# Shaping a nanobody against a bacterial isomerase

A glutamate projects from a helix of the target, 5-carboxymethyl-2-hydroxymuconate isomerase from Paracoccaceae, with small nonpolar residues on one side and arginines on the other.

Target sequence: MPHIVLEHGGLDQPLHPLMQALAEAVAAHPAVPRDAVKVRAHRVDYLLLSGEPSFAHVTLRLMDTRGADQHSELADAVMEVLRRDLPETCALCVETVAIPKASFRKR

Starting nanobody: QVQLQESGGGSVQAGGSLTLSCAASGYISNALFSGWFRQAPGKENEGVAAIFSRSGYTTYADSVKGRFTISRDNAKDTVYLRMNSLKPEDTAIYYCASLILDPETGSWYYYWGQGTQVTVSS

Modelled complex:
Amino acid sequence: MPHIVLEHGGLDQPLHPLMQALAEAVAAHPAVPRDAVKVRAHRVDYLLLSGEPSFAHVTLRLMDTRGADQHSELADAVMEVLRRDLPETCALCVETVAIPKASFRKR
Amino acid sequence: QVQLQESGGGSVQAGGSLTLSCAASGYISNALFSGWFRQAPGKENEGVAAIFSRSGYTTYADSVKGRFTISRDNAKDTVYLRMNSLKPEDTAIYYCASLILDPETGSWYYYWGQGTQVTVSS
């Protein structure tokens, strides 16, 4: 159950196409069910950056049953989307976080 | 517009090999990823293998790891799926697909081939 959490600021473009590309890039992995990917975006109003006019930070939340190689593979896929869809001046970060399966509940 | 054309399908005995090709009419090097998907009768479409354009990273379904290899030839705008040690369970229509950025709209679009049949007899 991958969750893609996009935190962003200083961008002037609509983000729904970016969110679609993020979801599709993660779902391209054969071990990821295509209907399991969730994407949400949070705009941040106050930024202090090292000269960059904008940023995008993706936290990719993955069940702890996935190994480190899948974390790296999926992070690379997310970064490819960000580099293609966002301005070259945008600061970009991707990280992964393990979700403890034993305490996770969903419907 | 990008058009994808599969070739290389056919009938083989279990244990045999086939190589599928997916030729693009342009822009496959601009894809985020290209991949192979398959659909057996009465089953849902499932991912088989994908290759990411920038990193060259490949991923495979567990059911095909060690038997199938995806690769690209950027000079020919072609993606390949080499299938070895084929099993009857591999029988399906195989589709290639690429997620490609349209530079005019800034939007990502899937492009699909029409499919090629692979039949593996026991």

All structures and outcomes here are computed, by predicting each complex and assessing its interface, rather than measured. Numbering runs sequentially along each chain, not by an antibody scheme.

The glutamate is target Glu80, initially hydrogen-bonded by the binder's Arg54 and Ser55 in CDR2. Nearby, CDR1 meets target Ala28, Val81 and Arg84, while CDR3 reaches target Ala21 and Glu24. Each round mutates the best binder so far, called the parent sequence, which only an improvement replaces.

## Round 1

With p.Phe52Ser, p.Ser53Asp and p.Tyr57Phe in CDR2, computed binding goes down. In the parent sequence, Phe52 rests against target Ala77 and Glu80, Ser53 grazes target Arg84, and Tyr57 lies on target Glu73. The variant cannot be placed reliably, so lost ring packing at position 52 is only one possible cause.

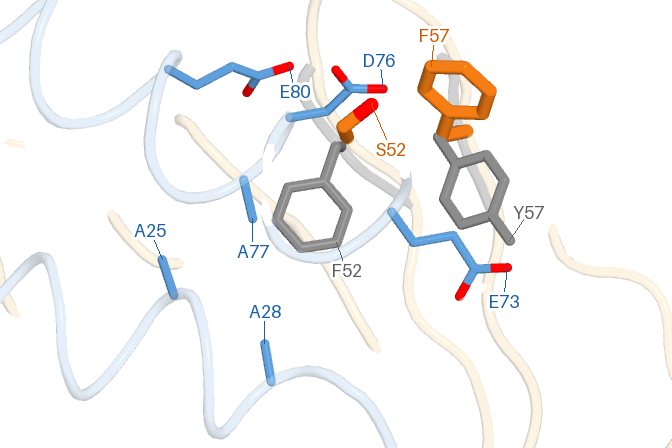
Mutations p.Phe52Ser and p.Tyr57Phe overlaid on the parent pose, with old side chains gray, new ones orange, and target residues including Glu73, Ala77 and Glu80 blue. Only one of the repeated predictions is pictured each time, with dashes for its possible hydrogen bonds; the text goes by what most predictions agree on, which may be fewer bonds.

## Round 2

Combining p.Ala31Ile in CDR1, p.Arg54Glu in CDR2 and p.Leu99Phe in CDR3 makes predicted affinity rise, and all three are kept. Binder positions 31 and 54 retain their backbone hydrogen bonds to target Arg84 and Glu80, respectively. The charge reversal removes a positive group near target Arg84 but puts a negative one near Glu80. Binder Phe99 still covers target Glu24 and also reaches Ala21. Either charge or packing could account for the gain.

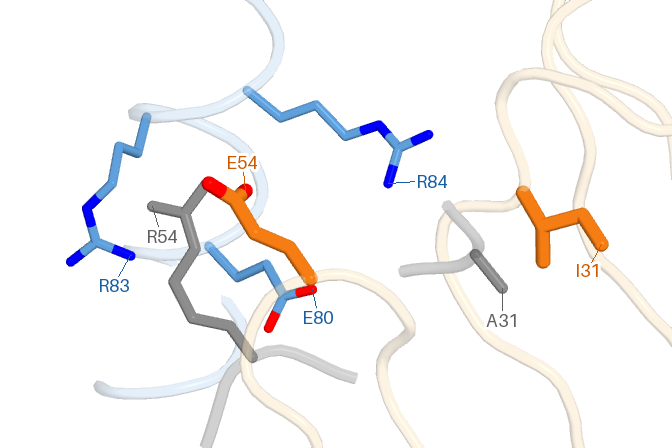
Mutations p.Arg54Glu and p.Ala31Ile with target Glu80, Arg83 and Arg84.

## Round 3

After p.Phe33Leu, p.Phe52Gly and p.Ser107Asp, predicted affinity falls steeply. The parent's Phe33, in CDR1, covers target Glu24, Ala25 and Ala28, and its Phe52 spans target Ala25, Ala77 and Glu80. Ser107, in CDR3, has no stable contact. No trustworthy pose emerges, perhaps because removing both rings leaves the target's alanines uncovered.

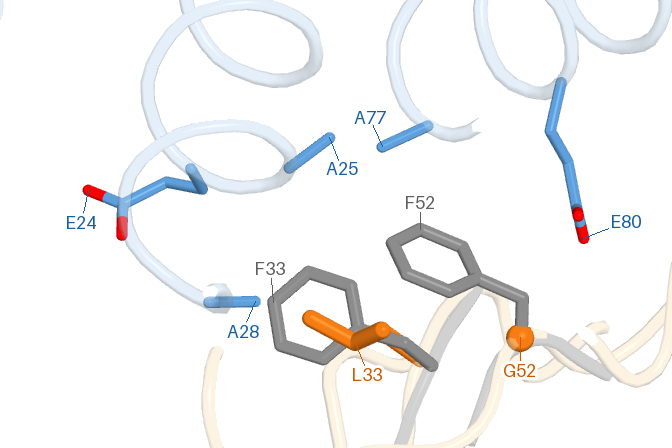
Mutations p.Phe33Leu and p.Phe52Gly overlaid on the parent pose, with target Ala25, Ala28 and Ala77.

## Round 4

The mutations are p.Leu32Ile, p.Ala50Lys and p.Tyr57His, and computed binding goes down sharply. Beforehand, binder Leu32 sits against target Val81, Ala50 skims target Ala28, and Tyr57 lies over target Glu73 and Asp76. A long, charged lysine may not fit where alanine does, but the variant's placement is too uncertain to tell.

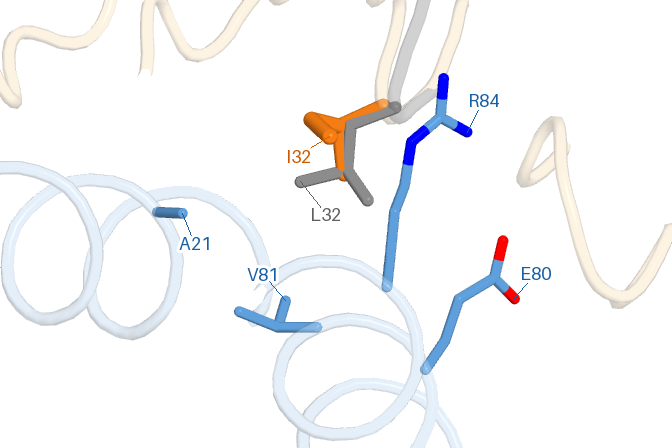
Mutation p.Leu32Ile overlaid on the parent pose, near target Glu80, Val81 and Arg84.

## Round 5

On its own, p.Tyr57Leu makes predicted affinity rise greatly, and it joins the parent sequence. The tyrosine lies against target Glu73 and Asp76, whereas leucine meets Asp76 and Ala77. A compact aliphatic side chain probably fits this helix better, finding a nonpolar partner in the alanine's methyl group.

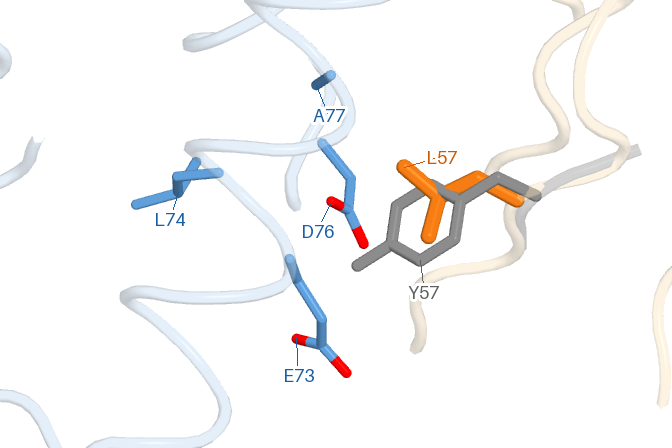
Mutation p.Tyr57Leu beside target Glu73, Asp76 and Ala77.

## Round 6

With p.Asn30Gly in CDR1, computed binding is essentially unchanged, so Asn30 stays. Glycine gives up the hydrogen bond to target Arg84, and binder Trp108 loses its backbone hydrogen bond to target Gln20. New packing may compensate: binder Leu32, Phe99 and Trp108 now meet target Glu80, Ala21 and Arg84, respectively.

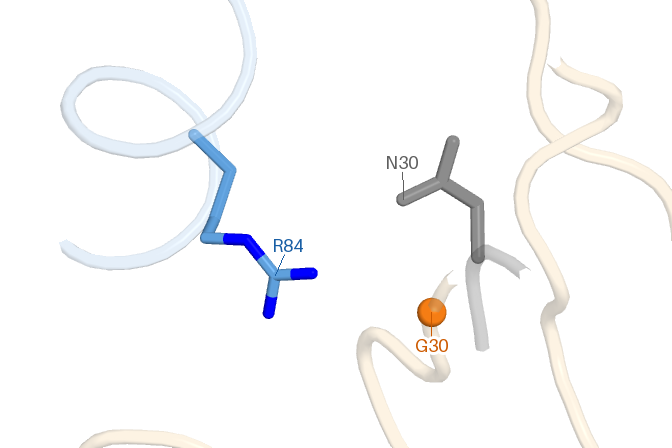
Mutation p.Asn30Gly beside target Arg84.

## Round 7

Tested alone, p.Leu32Ile makes predicted affinity fall. Leucine in this CDR1 position nestles against target Val81, while isoleucine only brushes Glu80, Val81 and Arg84. The isomers are equally large, so branching nearer the backbone probably spoils the fit. Added contact between binder Phe99 and target Ala21 does not make up the difference.

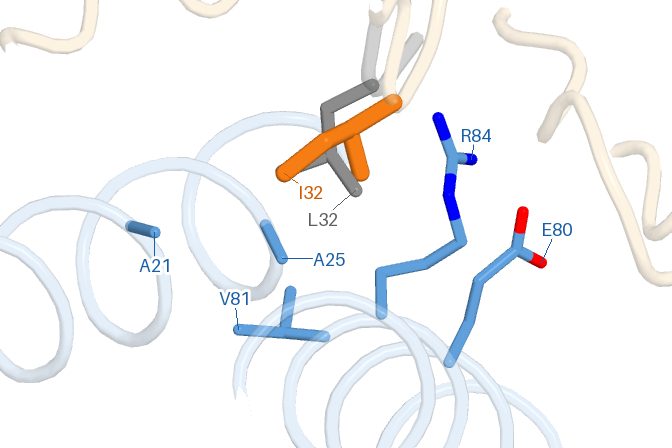
Mutation p.Leu32Ile with target Glu80, Val81 and Arg84.

## Round 8

Together, p.Ile31Arg, p.Phe33Thr and p.Ser55Leu send computed binding far down. There is no dependable pose, but the parent's contacts suggest several hazards. Arginine adds positive charge where the binder hydrogen-bonds to target Arg84, threonine removes the ring over target Ala25 and Ala28, and leucine has no hydroxyl to offer target Glu80.

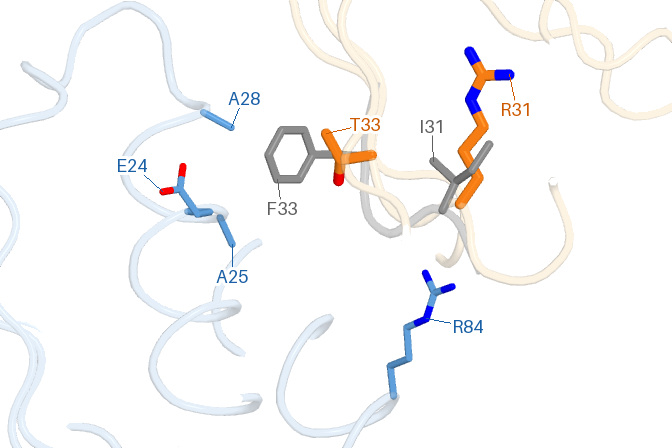
Mutations p.Phe33Thr and p.Ile31Arg overlaid on the parent pose, with target Glu24, Ala25, Ala28 and Arg84.

## Round 9

Here p.Phe52Asn is the only mutation, and predicted affinity falls a long way. The phenylalanine bridges target Ala25 on one helix and Ala77 and Glu80 on another. With asparagine, the nanobody has no convincing placement. A small polar amide apparently cannot replace the ring's broad nonpolar surface.

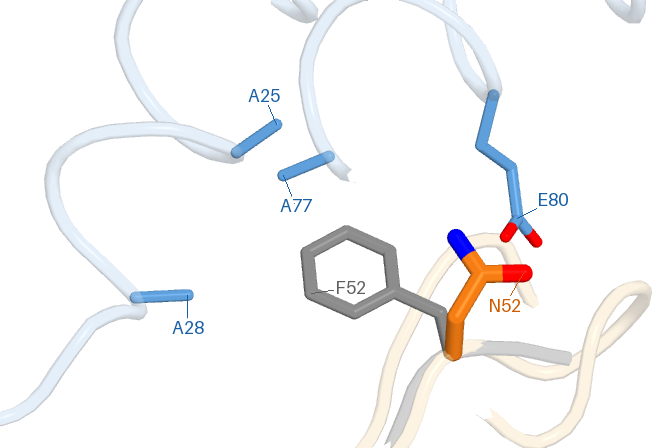
Mutation p.Phe52Asn overlaid on the parent pose, among target Ala25, Ala77 and Glu80.

## Round 10

When CDR2 receives p.Phe52Ala, p.Glu54Tyr and p.Thr59Asp, computed binding goes down heavily. In the parent sequence, Glu54 now forms a salt bridge with target Arg83, and Thr59 touches target His29 and Glu73. The mutations remove the bridging ring, take away that arginine's charged partner and may set an acid beside Glu73. Any could contribute, and the resulting pose is uncertain.

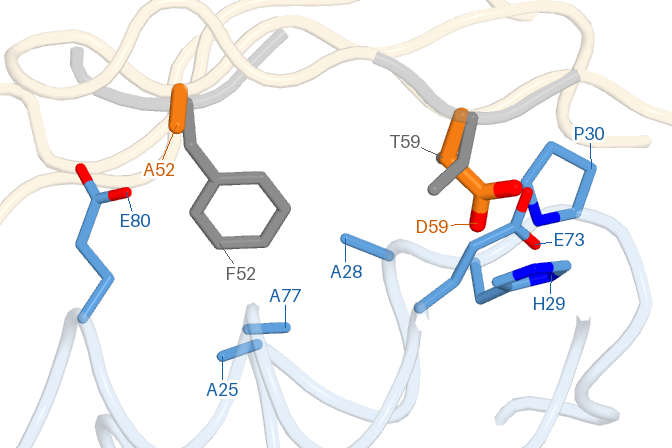
Mutations p.Thr59Asp and p.Phe52Ala overlaid on the parent pose, with target Ala25, His29, Glu73 and Ala77.

## Round 11

With p.Asn30Ile, p.Phe33Leu and p.Thr59Pro, predicted affinity falls. Binder Ile30 lacks the hydrogen bond to target Arg84, and Leu33 holds target Ala28 but not Glu24 or Ala25. Binder Pro59 keeps target His29 while trading Glu73 for target Pro30. Hydrogen bonds also vanish between binder Ile31 and target Arg84, and between binder Tyr110 and target Glu24, so the cost may be spread across the loops.

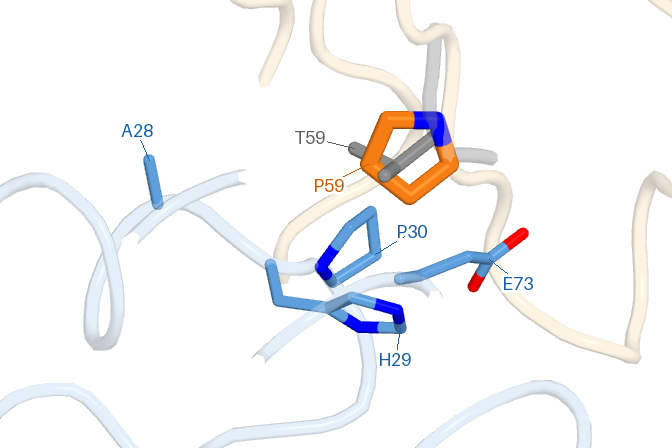
Mutation p.Thr59Pro near target His29, Pro30 and Glu73.

## Round 12

The set p.Phe52Val, p.Gly106Phe and p.Tyr110Val drives computed binding steeply down. In the parent's CDR3, Gly106 grazes target Pro17, while Tyr110 both lies against and hydrogen-bonds to target Glu24 and Arg34. Valine supplies neither ring nor hydroxyl. Shrinking both aromatic residues plausibly explains why no reliable pose appears.

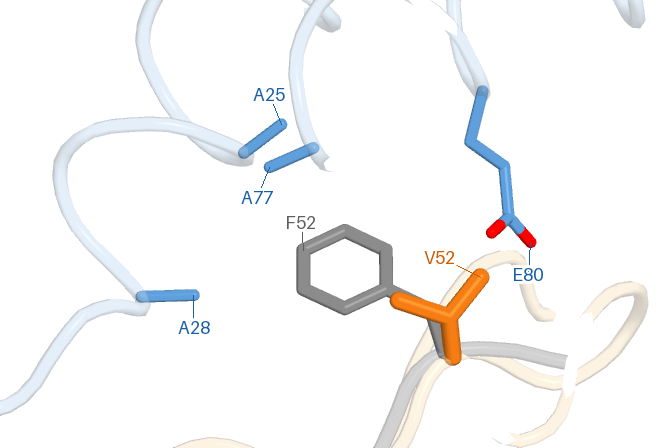
Mutation p.Phe52Val overlaid on the parent pose, near target Ala25, Ala77 and Glu80.

## Round 13

After p.Ser29Asp in CDR1 and p.Leu101Phe and p.Gly106Asn in CDR3, computed binding goes up, giving a new parent sequence. Binder position 29 has no lasting contact before or after. Binder Phe101 now brushes target Pro17, and position 106 extends its light touch from target Pro17 to Pro14 as well. Such faint contacts do not clearly explain the gain.

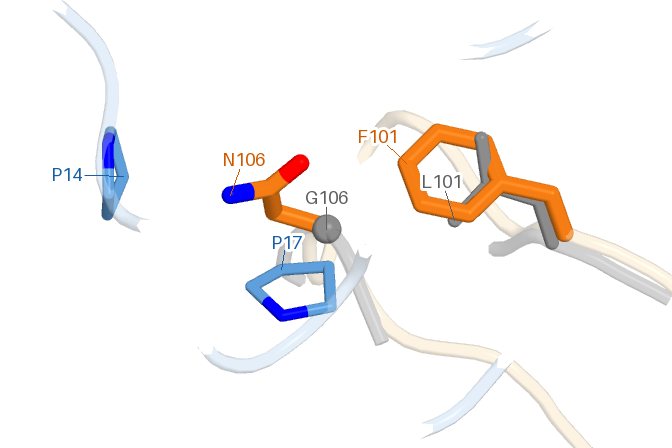
Mutations p.Gly106Asn and p.Leu101Phe beside target Pro14 and Pro17.

## Round 14

Introducing p.Phe33Leu, p.Phe52Trp and p.Phe101Tyr makes predicted affinity fall sharply. Binder Trp52 keeps the phenylalanine's partners and adds target Ala28, while Tyr101 still only skims target Pro17. However, binder Leu33 again loses target Glu24 and Ala25, and Tyr110 loses its hydrogen bond to target Arg34. Those losses may be responsible, though the tryptophan's bulk could also matter.

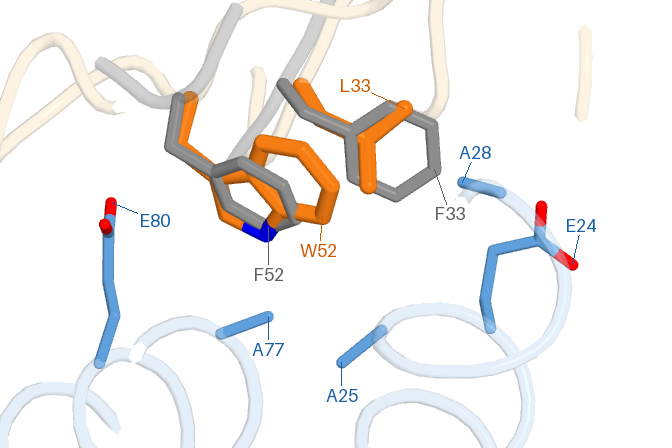
Mutations p.Phe52Trp and p.Phe33Leu with target Glu24, Ala25, Ala28 and Ala77.

## Round 15

Two reversions, p.Glu54Arg and p.Phe99Leu, accompany p.Ile100Val, and computed binding goes down. Binder Arg54 faces target Arg83 with a like charge instead of a salt bridge, and binder positions 53 and 54 lose their backbone hydrogen bonds to target Glu80. Binder Phe33 slips off target Ala25, and Trp108 exchanges packing with target Pro17 for Arg84. Since binder Leu99 still meets target Glu24 and position 100 has no steady partner, the charge reversal is the likeliest cause, though it is not isolated.

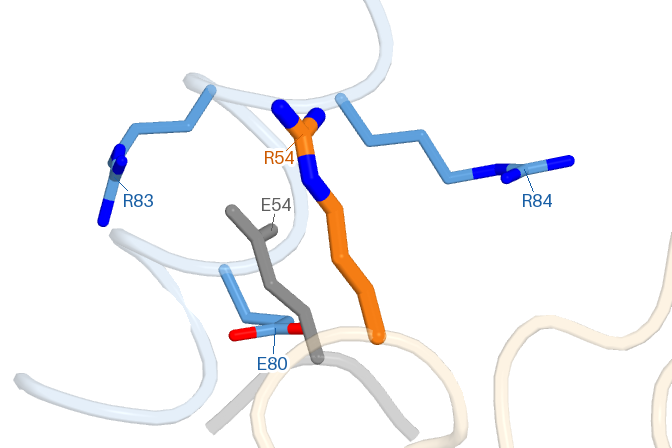
Mutation p.Glu54Arg with target Glu80, Arg83 and Arg84.

## Round 16

Under p.Leu32Tyr, p.Phe52Asp and p.Ser53Leu, predicted affinity falls greatly. Tyrosine may crowd target Val81, aspartate would put an acid against target Glu80, and leucine could disturb the backbone hydrogen bond between binder position 53 and that glutamate. Without a credible pose, these remain inferences.

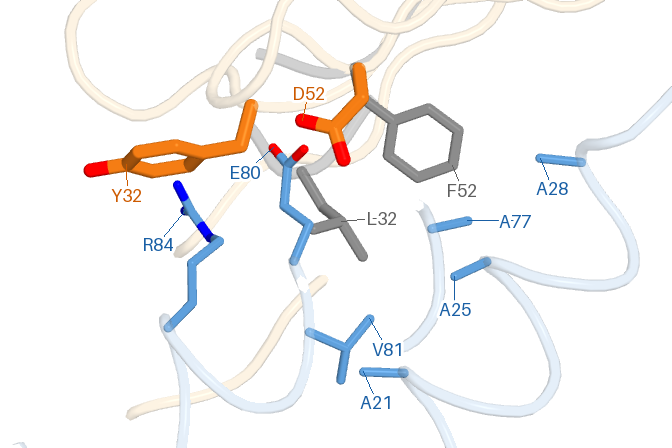
Mutations p.Phe52Asp and p.Leu32Tyr overlaid on the parent pose, with target Ala25, Ala77, Glu80 and Val81.

## Round 17

By itself, p.Phe52Val sends computed binding far down. The nanobody again has no dependable placement. Valine is nonpolar but probably too short to span target Ala25, Ala77 and Glu80, suggesting that this position needs size and shape as well as hydrophobicity.

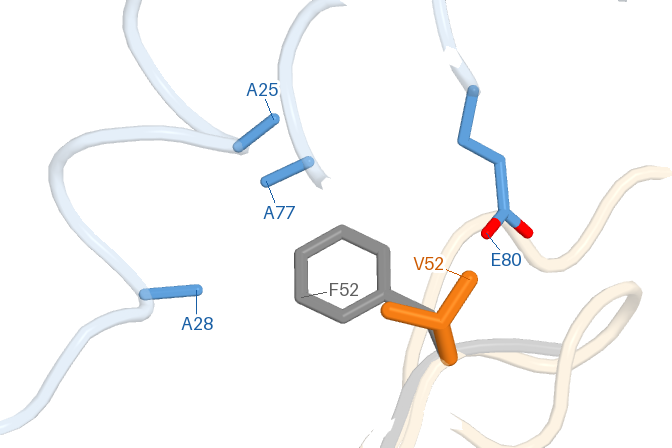
Mutation p.Phe52Val overlaid on the parent pose, among target Ala25, Ala28, Ala77 and Glu80.

## The resulting design

The best design comes from round 13, with predicted affinity far above the start and a confidently modelled interface. It carries p.Ser29Asp, p.Ala31Ile, p.Arg54Glu, p.Tyr57Leu, p.Leu99Phe, p.Leu101Phe and p.Gly106Asn.

Final sequence: QVQLQESGGGSVQAGGSLTLSCAASGYIDNILFSGWFRQAPGKENEGVAAIFSESGLTTYADSVKGRFTISRDNAKDTVYLRMNSLKPEDTAIYYCASFIFDPETNSWYYYWGQGTQVTVSS

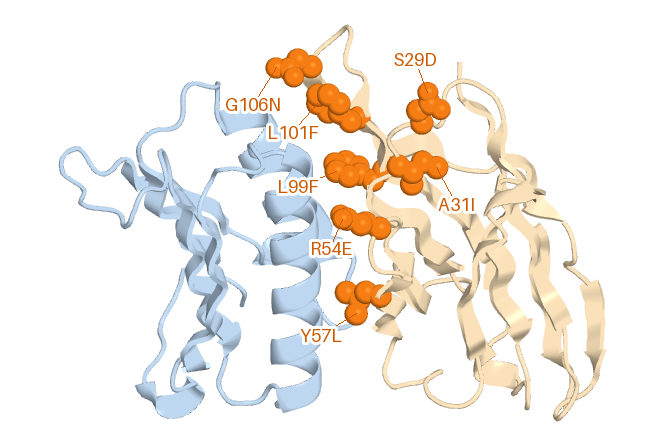
The whole final complex, target pale blue and binder pale orange, with side chains that differ from the start as orange spheres.

## What this target wants from a binder

The predictions favor well-fitted nonpolar side chains on the target's helices. Single mutations give the clearest support for binder Phe52 across target Ala25 and Ala77, Leu57 against target Asp76 and Ala77, and Leu32 against target Val81. Combined mutations also point to binder Phe33 over target Glu24, Ala25 and Ala28.

Around this core, the favored design matches polar groups. Its Ser53, Glu54 and Ser55 hydrogen-bond to target Glu80, and Glu54 pairs with target Arg83. In CDR3, Phe99 covers target Glu24, Trp108 lies along target Pro17, Gln20 and Ala21, and Tyr110 engages target Glu24 and Arg34.

The predictions disfavor small or polar residues at binder position 52 and isoleucine at 32. Less directly, they argue against shrinking binder Phe33 or placing positive charge beside target Arg83.